How a small helical binder grips a loop-rich face of a morphogenetic protein

The surface in question is a stretch of exposed loop on a morphogenetic protein from Pseudomonadota. One part, from F158 to H173, offers greasy side chains (F158, L164, F170) beside polar backbone. A second, from G188 to D196, runs from a lysine and a serine through F191 into a cluster of acids. K184, on a nearby helix, adds positive charge at the edge.

The target's sequence, which may be one domain of the protein: MTKITERGMIFNGQMVRALLGGRKTQTRRSVKPQPELTERSGFSWNGALYGAGSDERETNRNFAHAKCPYGRPGDRIWVRETFGDCGERLVYRADTDDGAKCKVKRWTPSIHMPRWASRILLEITDVRIERLNSISDADCIAEGIIPVPKDRDDDHQFWRDYHLSSDGTFCVHSPRESIESLWKSVRGKSFEQEEDTAPGSWQANPWVWVIEFKRIEGAGHETD

The binder is a 64-residue helical miniprotein, and it begins as: MIKVNEEALKKLSPEAVKIIEKFVEEKRKKGEDITDEDIEELYKIIFKQFKAYGLKKYLKKIFQ

Modelled complex:
Amino acid sequence: MTKITERGMIFNGQMVRALLGGRKTQTRRSVKPQPELTERSGFSWNGALYGAGSDERETNRNFAHAKCPYGRPGDRIWVRETFGDCGERLVYRADTDDGAKCKVKRWTPSIHMPRWASRILLEITDVRIERLNSISDADCIAEGIIPVPKDRDDDHQFWRDYHLSSDGTFCVHSPRESIESLWKSVRGKSFEQEEDTAPGSWQANPWVWVIEFKRIEGAGHETD
Amino acid sequence: MIKVNEEALKKLSPEAVKIIEKFVEEKRKKGEDITDEDIEELYKIIFKQFKAYGLKKYLKKIFQ
């Protein structure tokens, strides 16, 4: 009998909205500590070797299936997000940019969300390890970046900038630039007027876990 | 005296605001105005971290 595990993961409000809207089917999280890819023996990590596959893709999947802390294909993720209680029901920050419908005295941060309060359940369909900067345009879109609506006269698709403003005032030319801005916005670091080159930064091009998933229908509390 | 459109500035991330405010403070210490050359220089500084379309136009709006 195969045991399915269920683990919590934190998503910010924009990413929760992308999940609910069906745009987000992947998420990337830094591998900590960073592994080393050896010439002949696959990944080396925490003093162990995970073996080369027949090609690069198999080598990466072998390591990720063995060690991804978020699970394996078939496992589930319950989404943690900022929420509150208005006395009668739960209110989720991602649904209420202005907090309008009932008074929430205090928002509970996503890190403190208990499993019973979670409304989004994901089933993992694939896990792998990649370099952050090798992300394809299709994978950028699968991360849930927002296309800027085209004017009738525009023949180019622009994408939201997440870094210069938080409200969608600006856009970027490509999906890759959009995901780069999102990565930078989540880090929130400024080295005065210099680029962030610290470990885990976009410029460091770290190894990341790539988790692919599908949303399981219904409330996260009551799954199949 | 250097005029700053505070509503336009507030829409930017704190990192971008910090860069702009530092630049403006240095010009004020010298008793200088913001010129078109200064906007170009500020654009280049900000664009290194924020590769957003329309940034130069927005900077002009901030200093109008």

In this starting design, the binder's L12, A52 and Y58 lean on the target's F170, with L12, A52 and F50 also touching L164. Y53 covers F158 and C171. S13 and Q49 hydrogen-bond around H163, and E15 sits over G188, K189 and S190. All structures and outcomes here are computed by a prediction model, not measured, and real binding may differ.

Trial 1 makes four edits to the starting design, K11E/L12Q/K22E/Q49R. In this variant, the bond with the target is predicted to be far weaker than in the best design so far, which remains the starting design. K11 sits at the edge of the interface near the target's D167, and K22 near E192. L12 rests on L164 and F170, while Q49 bonds to H163 and Q193. The model finds no dependable placement for the variant. Two lysines near target acids have become acids themselves, so charge repulsion may contribute, though the four edits can't be separated.

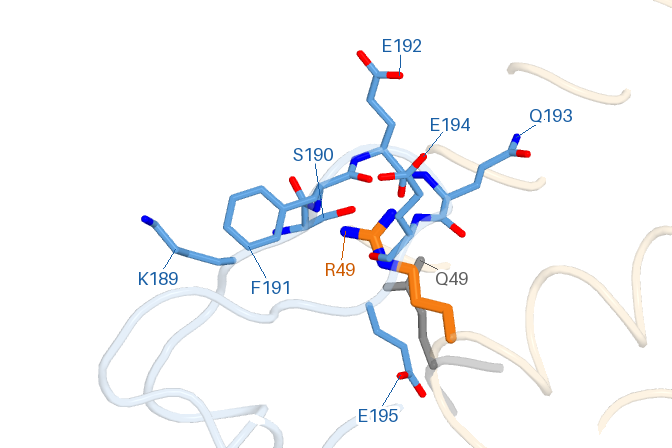
Close-up of Q49R laid onto the earlier design's pose, with the old side chain gray, the new one orange and target residues K189 to E195 blue. Here and below, any dashes link polar atoms that lie close in one sampled model; the text counts only contacts that most of the models share.

Trial 2 tests Q49S/F50Y. Provided both edits are present, the binder's hold on the target is predicted to loosen greatly. In the best design so far, Q49 makes a backbone hydrogen bond to H163 and a side-chain bond to the backbone of Q193, while the ring of F50 lies against H163 and L164. Serine is shorter than glutamine, and tyrosine adds a hydroxyl to the ring. With both in place, the predicted docking is no longer reliable. Extra polarity beside L164 may be unwelcome, but the pair leaves the cause open.

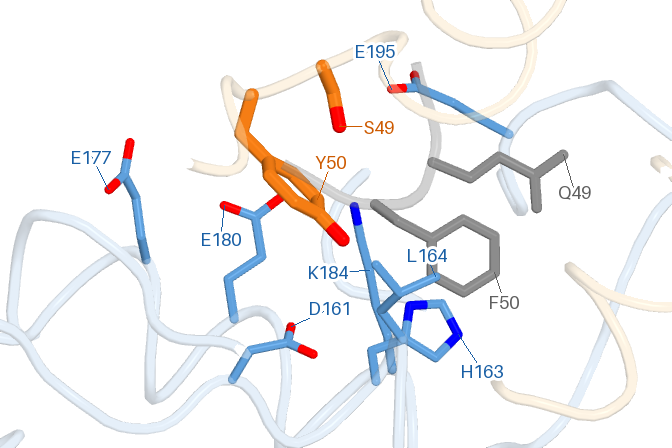
Close-up of Q49S and F50Y laid onto the earlier design's pose, near target residues H163, L164 and E195.

Trial 3 tries L12N/I45S. Binding to the target, given these edits, is predicted to drop sharply. L12 sits in a loop against the target's L164 and F170; I45, on helix 3, has no steady contact with the target. The model loses its confident placement here too. Asparagine is polar where leucine met two greasy side chains, which probably hurts, although I45S may also play a part.

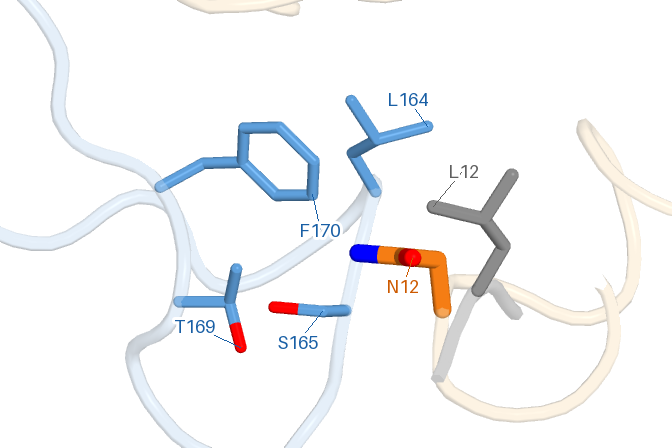
Close-up of L12N laid onto the earlier design's pose, near target residues L164 and F170.

Trial 4 combines E15K/A52I. With these edits, binding is predicted to come out far weaker than for the best design so far. E15, on helix 2, lies over G188, K189 and S190 and bonds to the backbone of K189. A52 is a small loop residue touching L164 and F170. No trustworthy arrangement emerges for the variant. Putting a lysine beside the target's K189 sets like charges close together, a plausible penalty, while isoleucine adds bulk at position 52. Either edit could be responsible.

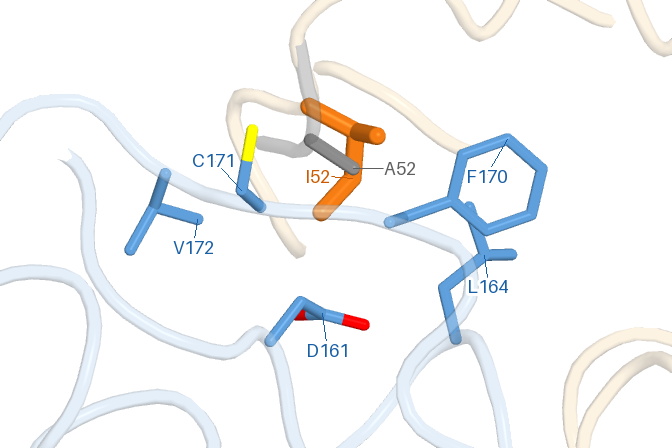
Close-up of A52I near target residues L164, F170 and C171.

Trial 5 brings Q49H/K51F/Y53W/L55Y. After these edits, the binder likely binds much more loosely, by the model's estimate. Before them, Q49 bonds to H163 and Q193, K51 sits near the like-charged K184, Y53 covers F158 and C171 while sharing a backbone bond with C171, and L55 only grazes L164. Afterward, the predicted interface can't be trusted in detail. Three of the new side chains are large aromatics, and crowding is one possible reason, but no single edit can be blamed.

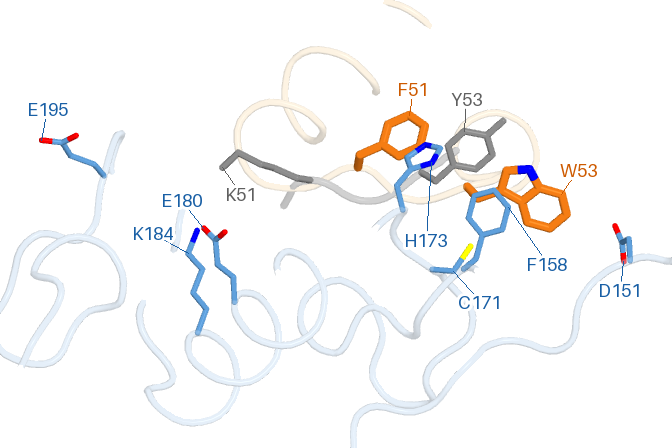
Close-up of K51F and Y53W near target residues F158, C171 and K184.

Trial 6 makes one edit, A52M. The predicted binding outcome, with the best design so far as the point of comparison, is a large loss. Alanine at 52 fits against L164 and F170 with very little side chain; methionine is also greasy but much longer. The confident pose disappears with this edit alone. Since greasy character is kept, the added length is the likelier problem.

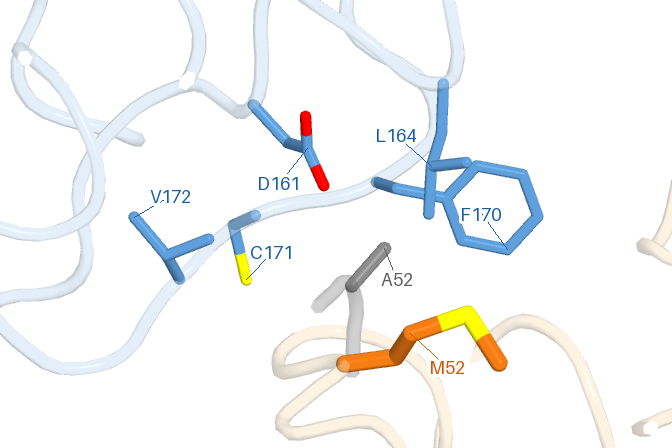
Close-up of A52M near target residues L164, F170 and C171.

Trial 7 returns to that position with K11N/A52N. In this variant, the bond with the target is predicted to be about as strong as in the best design so far, so neither edit is carried forward. N11 now touches T169 instead of the stretch around D167. N52 keeps L164, gives up F170, and gains hydrogen bonds to D161 and to the backbone of C171. Meanwhile Y53 loses its backbone bond with C171. The new and lost contacts may roughly cancel.

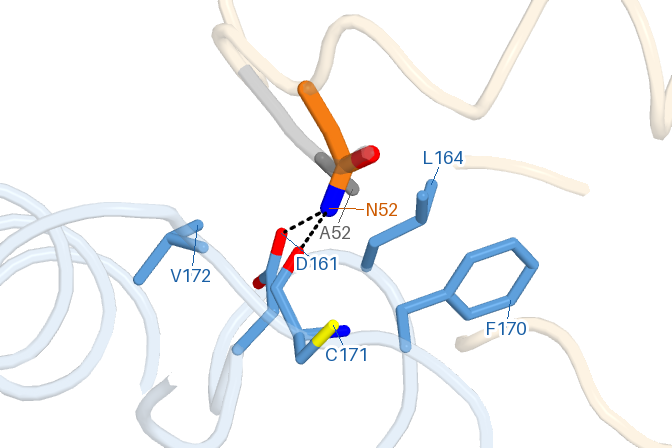
Close-up of A52N near target residues D161, L164 and C171.

Trial 8 makes the single edit Y53V. Provided it is present, the binder's hold on the target is predicted to tighten, and Y53V is carried forward. Tyrosine touched F158 and C171; valine touches both and also V172 and H173, keeping the backbone bond with C171. Elsewhere, K51 now rests on E177, and Q49 loses its side-chain bond to the backbone of Q193. A compact, greasy side chain seems to suit this mostly nonpolar patch better than a large ring with a hydroxyl.

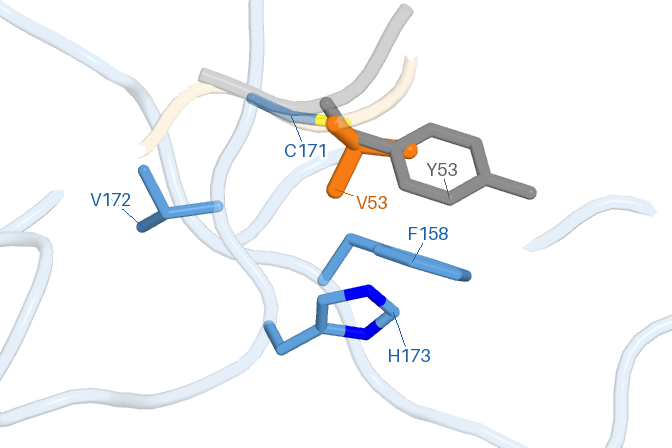
Close-up of Y53V near target residues F158, C171, V172 and H173.

Trial 9 adds D38S/Q49N. Binding to the target, given these edits, is predicted to rise, and both are kept. S38, like D38, has no steady contact with the target. At 49, the backbone bond to H163 and the contact with E195 survive, but the side-chain bond that Q49 made to the backbone of E194 is gone. On contacts alone this looks like a small sacrifice, so they don't explain the gain.

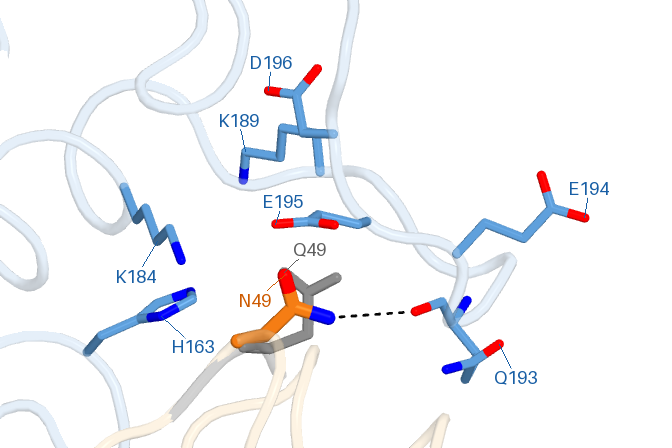
Close-up of Q49N near target residues H163, E194 and E195.

Trial 10 applies S13T/I19Q/I45T/K51V. With these edits, binding is predicted to come out far weaker than for the best design so far. T13 keeps both of S13's hydrogen bonds, to H163 and L164, and adds contact with L164 and S165. Q19 gains F191 and E192, while T45 still touches nothing steadily. V51 keeps E177 but loses K51's salt bridge with E180, along with its closeness to K184. N49 also loses its backbone bond to H163. So many contacts survive or appear that the size of the drop isn't really explained.

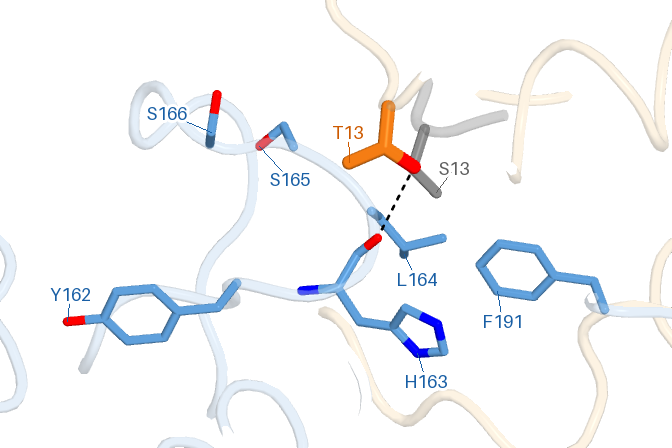
Close-up of S13T near target residues H163, L164 and S165.

Trial 11 pairs L12G/K18A. After these edits, the binder likely binds far more loosely, according to the model. L12 covers L164 and F170, and K18, on helix 2, lies along F191. The predicted pose falls apart. Glycine has no side chain to offer the two greasy target residues, which probably matters, though K18A also trims a contact.

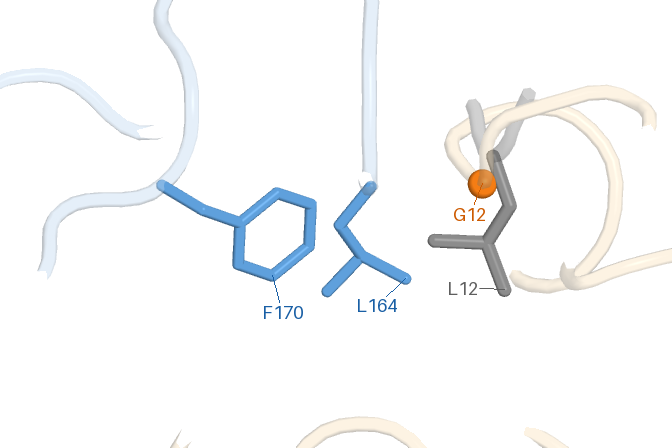
Close-up of L12G laid onto the earlier design's pose, near target residues L164 and F170.

Trial 12 is the single edit D36E. The predicted binding outcome, with the best design so far as the point of comparison, is a wash, and the edit is not kept. Position 36, on helix 3, has no steady contact with the target before or after. The charge is also unchanged, so little difference would be expected.

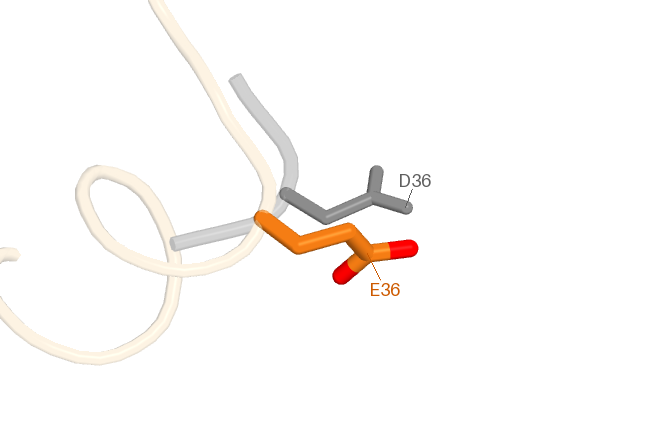
Close-up of D36E, where no target residue is close enough to be drawn.

Trial 13 isolates F50I. In this variant, the bond with the target is predicted to be weaker than in the best design so far. F50 lies against H163 and L164; I50 keeps L164 and reaches F191 but leaves H163. L12 loses its contact with L164, and N49 its backbone bond to H163. Losing the flat aromatic ring beside H163 is a reasonable explanation.

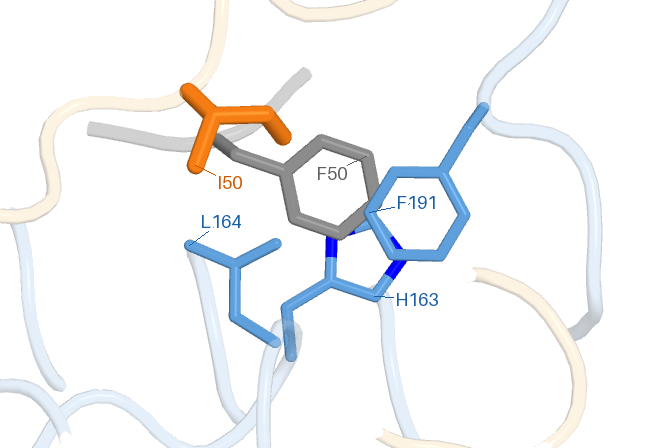
Close-up of F50I near target residues H163, L164 and F191.

Trial 14 changes four interface positions at once, F50S/A52V/V53N/Y58E. Provided these edits are present, the binder's hold on the target is predicted to loosen greatly. F50 covers H163 and L164, A52 and Y58 meet F170, and V53 spans F158 to H173. The variant gets no believable placement. Three of the edits put polar or charged groups against largely greasy surface, a likely cause, but their shares can't be told apart.

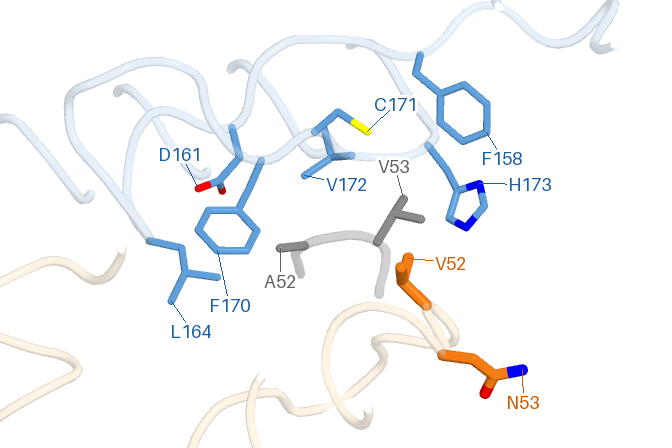
Close-up of A52V and V53N laid onto the earlier design's pose, near target residues F158, F170 and C171.

Trial 15 makes the edits P14I/I46L/F47H/K51S. Binding to the target, given these edits, is predicted to rise, and all four are carried forward. I14 touches F191 only lightly, where P14 had fuller contact. L46 and H47 have no steady target contact. S51 gives up the salt bridge with E180 and the closeness to K184, keeping only light contact with V172 and E177. Elsewhere, N49 gains a side-chain bond to the backbone of D196, and A52 reaches D161. Those new contacts may help, but which edit brings the gain is unknown.

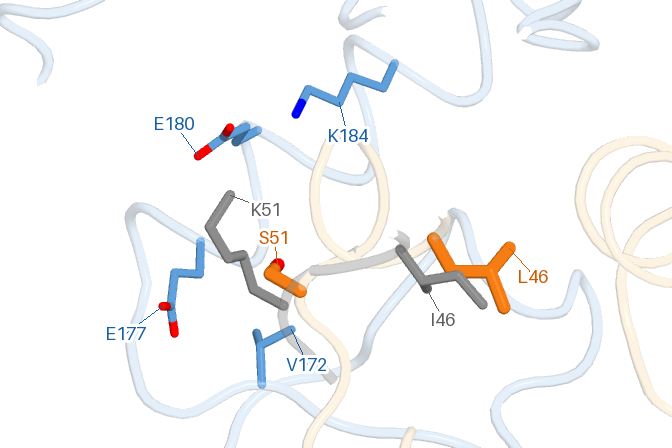
Close-up of I46L and K51S near target residues V172, E177, E180 and K184.

Trial 16 tests L12F/I19Y/F50S/Y58F. With these edits, binding is predicted to come out weaker than for the best design so far. F12 still covers L164 and F170, Y19 touches F191 and E192, and F58 keeps F170 while adding T169. S50 bonds to D161 and keeps L164, but no longer touches H163. Also lost are E15's bond to H163 and N49's bond to the backbone of E194. The missing ring at 50 may again be costly, though three other edits came with it.

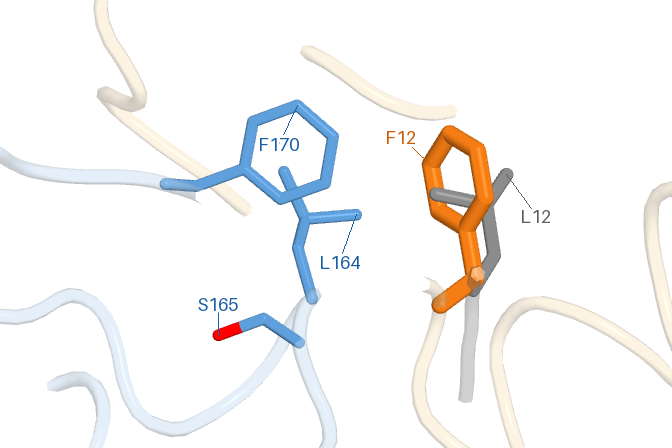
Close-up of L12F near target residues L164, S165 and F170.

The overall best is therefore the design from trial 15, carrying Y53V, D38S, Q49N, P14I, I46L, F47H and K51S. It is predicted to bind far better than the starting design, with a confident interface. Its sequence: MIKVNEEALKKLSIEAVKIIEKFVEEKRKKGEDITDESIEELYKILHKNFSAVGLKKYLKKIFQ

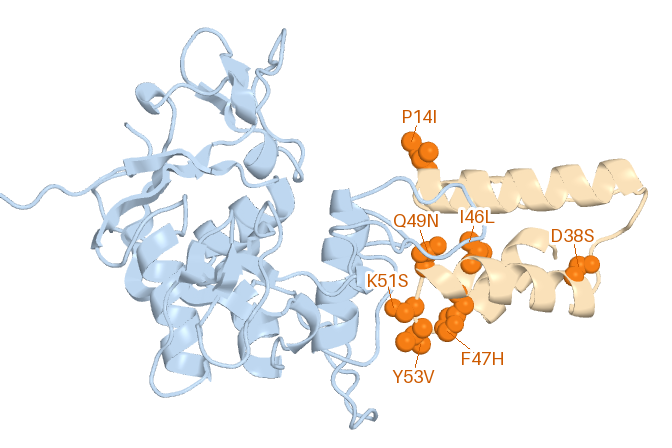
The whole final complex, with the target pale blue, the binder pale orange and the side chains that differ from the start shown as orange spheres.

What does this target want from a binder? The predictions favor a greasy core over L164 and F170, edged by well-placed polar contacts. Position 12 looks best as leucine: polar residues, glycine and phenylalanine all accompany losses, though always alongside other edits. Position 50 favors phenylalanine, since isoleucine alone weakens the predicted binding. Position 52 wants something small: methionine alone is very costly, while asparagine is tolerated. Position 53 favors valine, a gain on its own, over tyrosine.

Around H163 and the acidic stretch, S13 and N49 supply hydrogen bonds, and asparagine at 49 arrives with a gain shared with D38S. E15 suits the neighborhood of K189, where a lysine is a likely mismatch. Serine at 51 belongs to a winning set, but its own share is untested. The things to avoid are long side chains at 52, loss of the ring at 50, and, more tentatively, polar groups facing L164 and F170 from position 12 or acids placed near D167 and E192.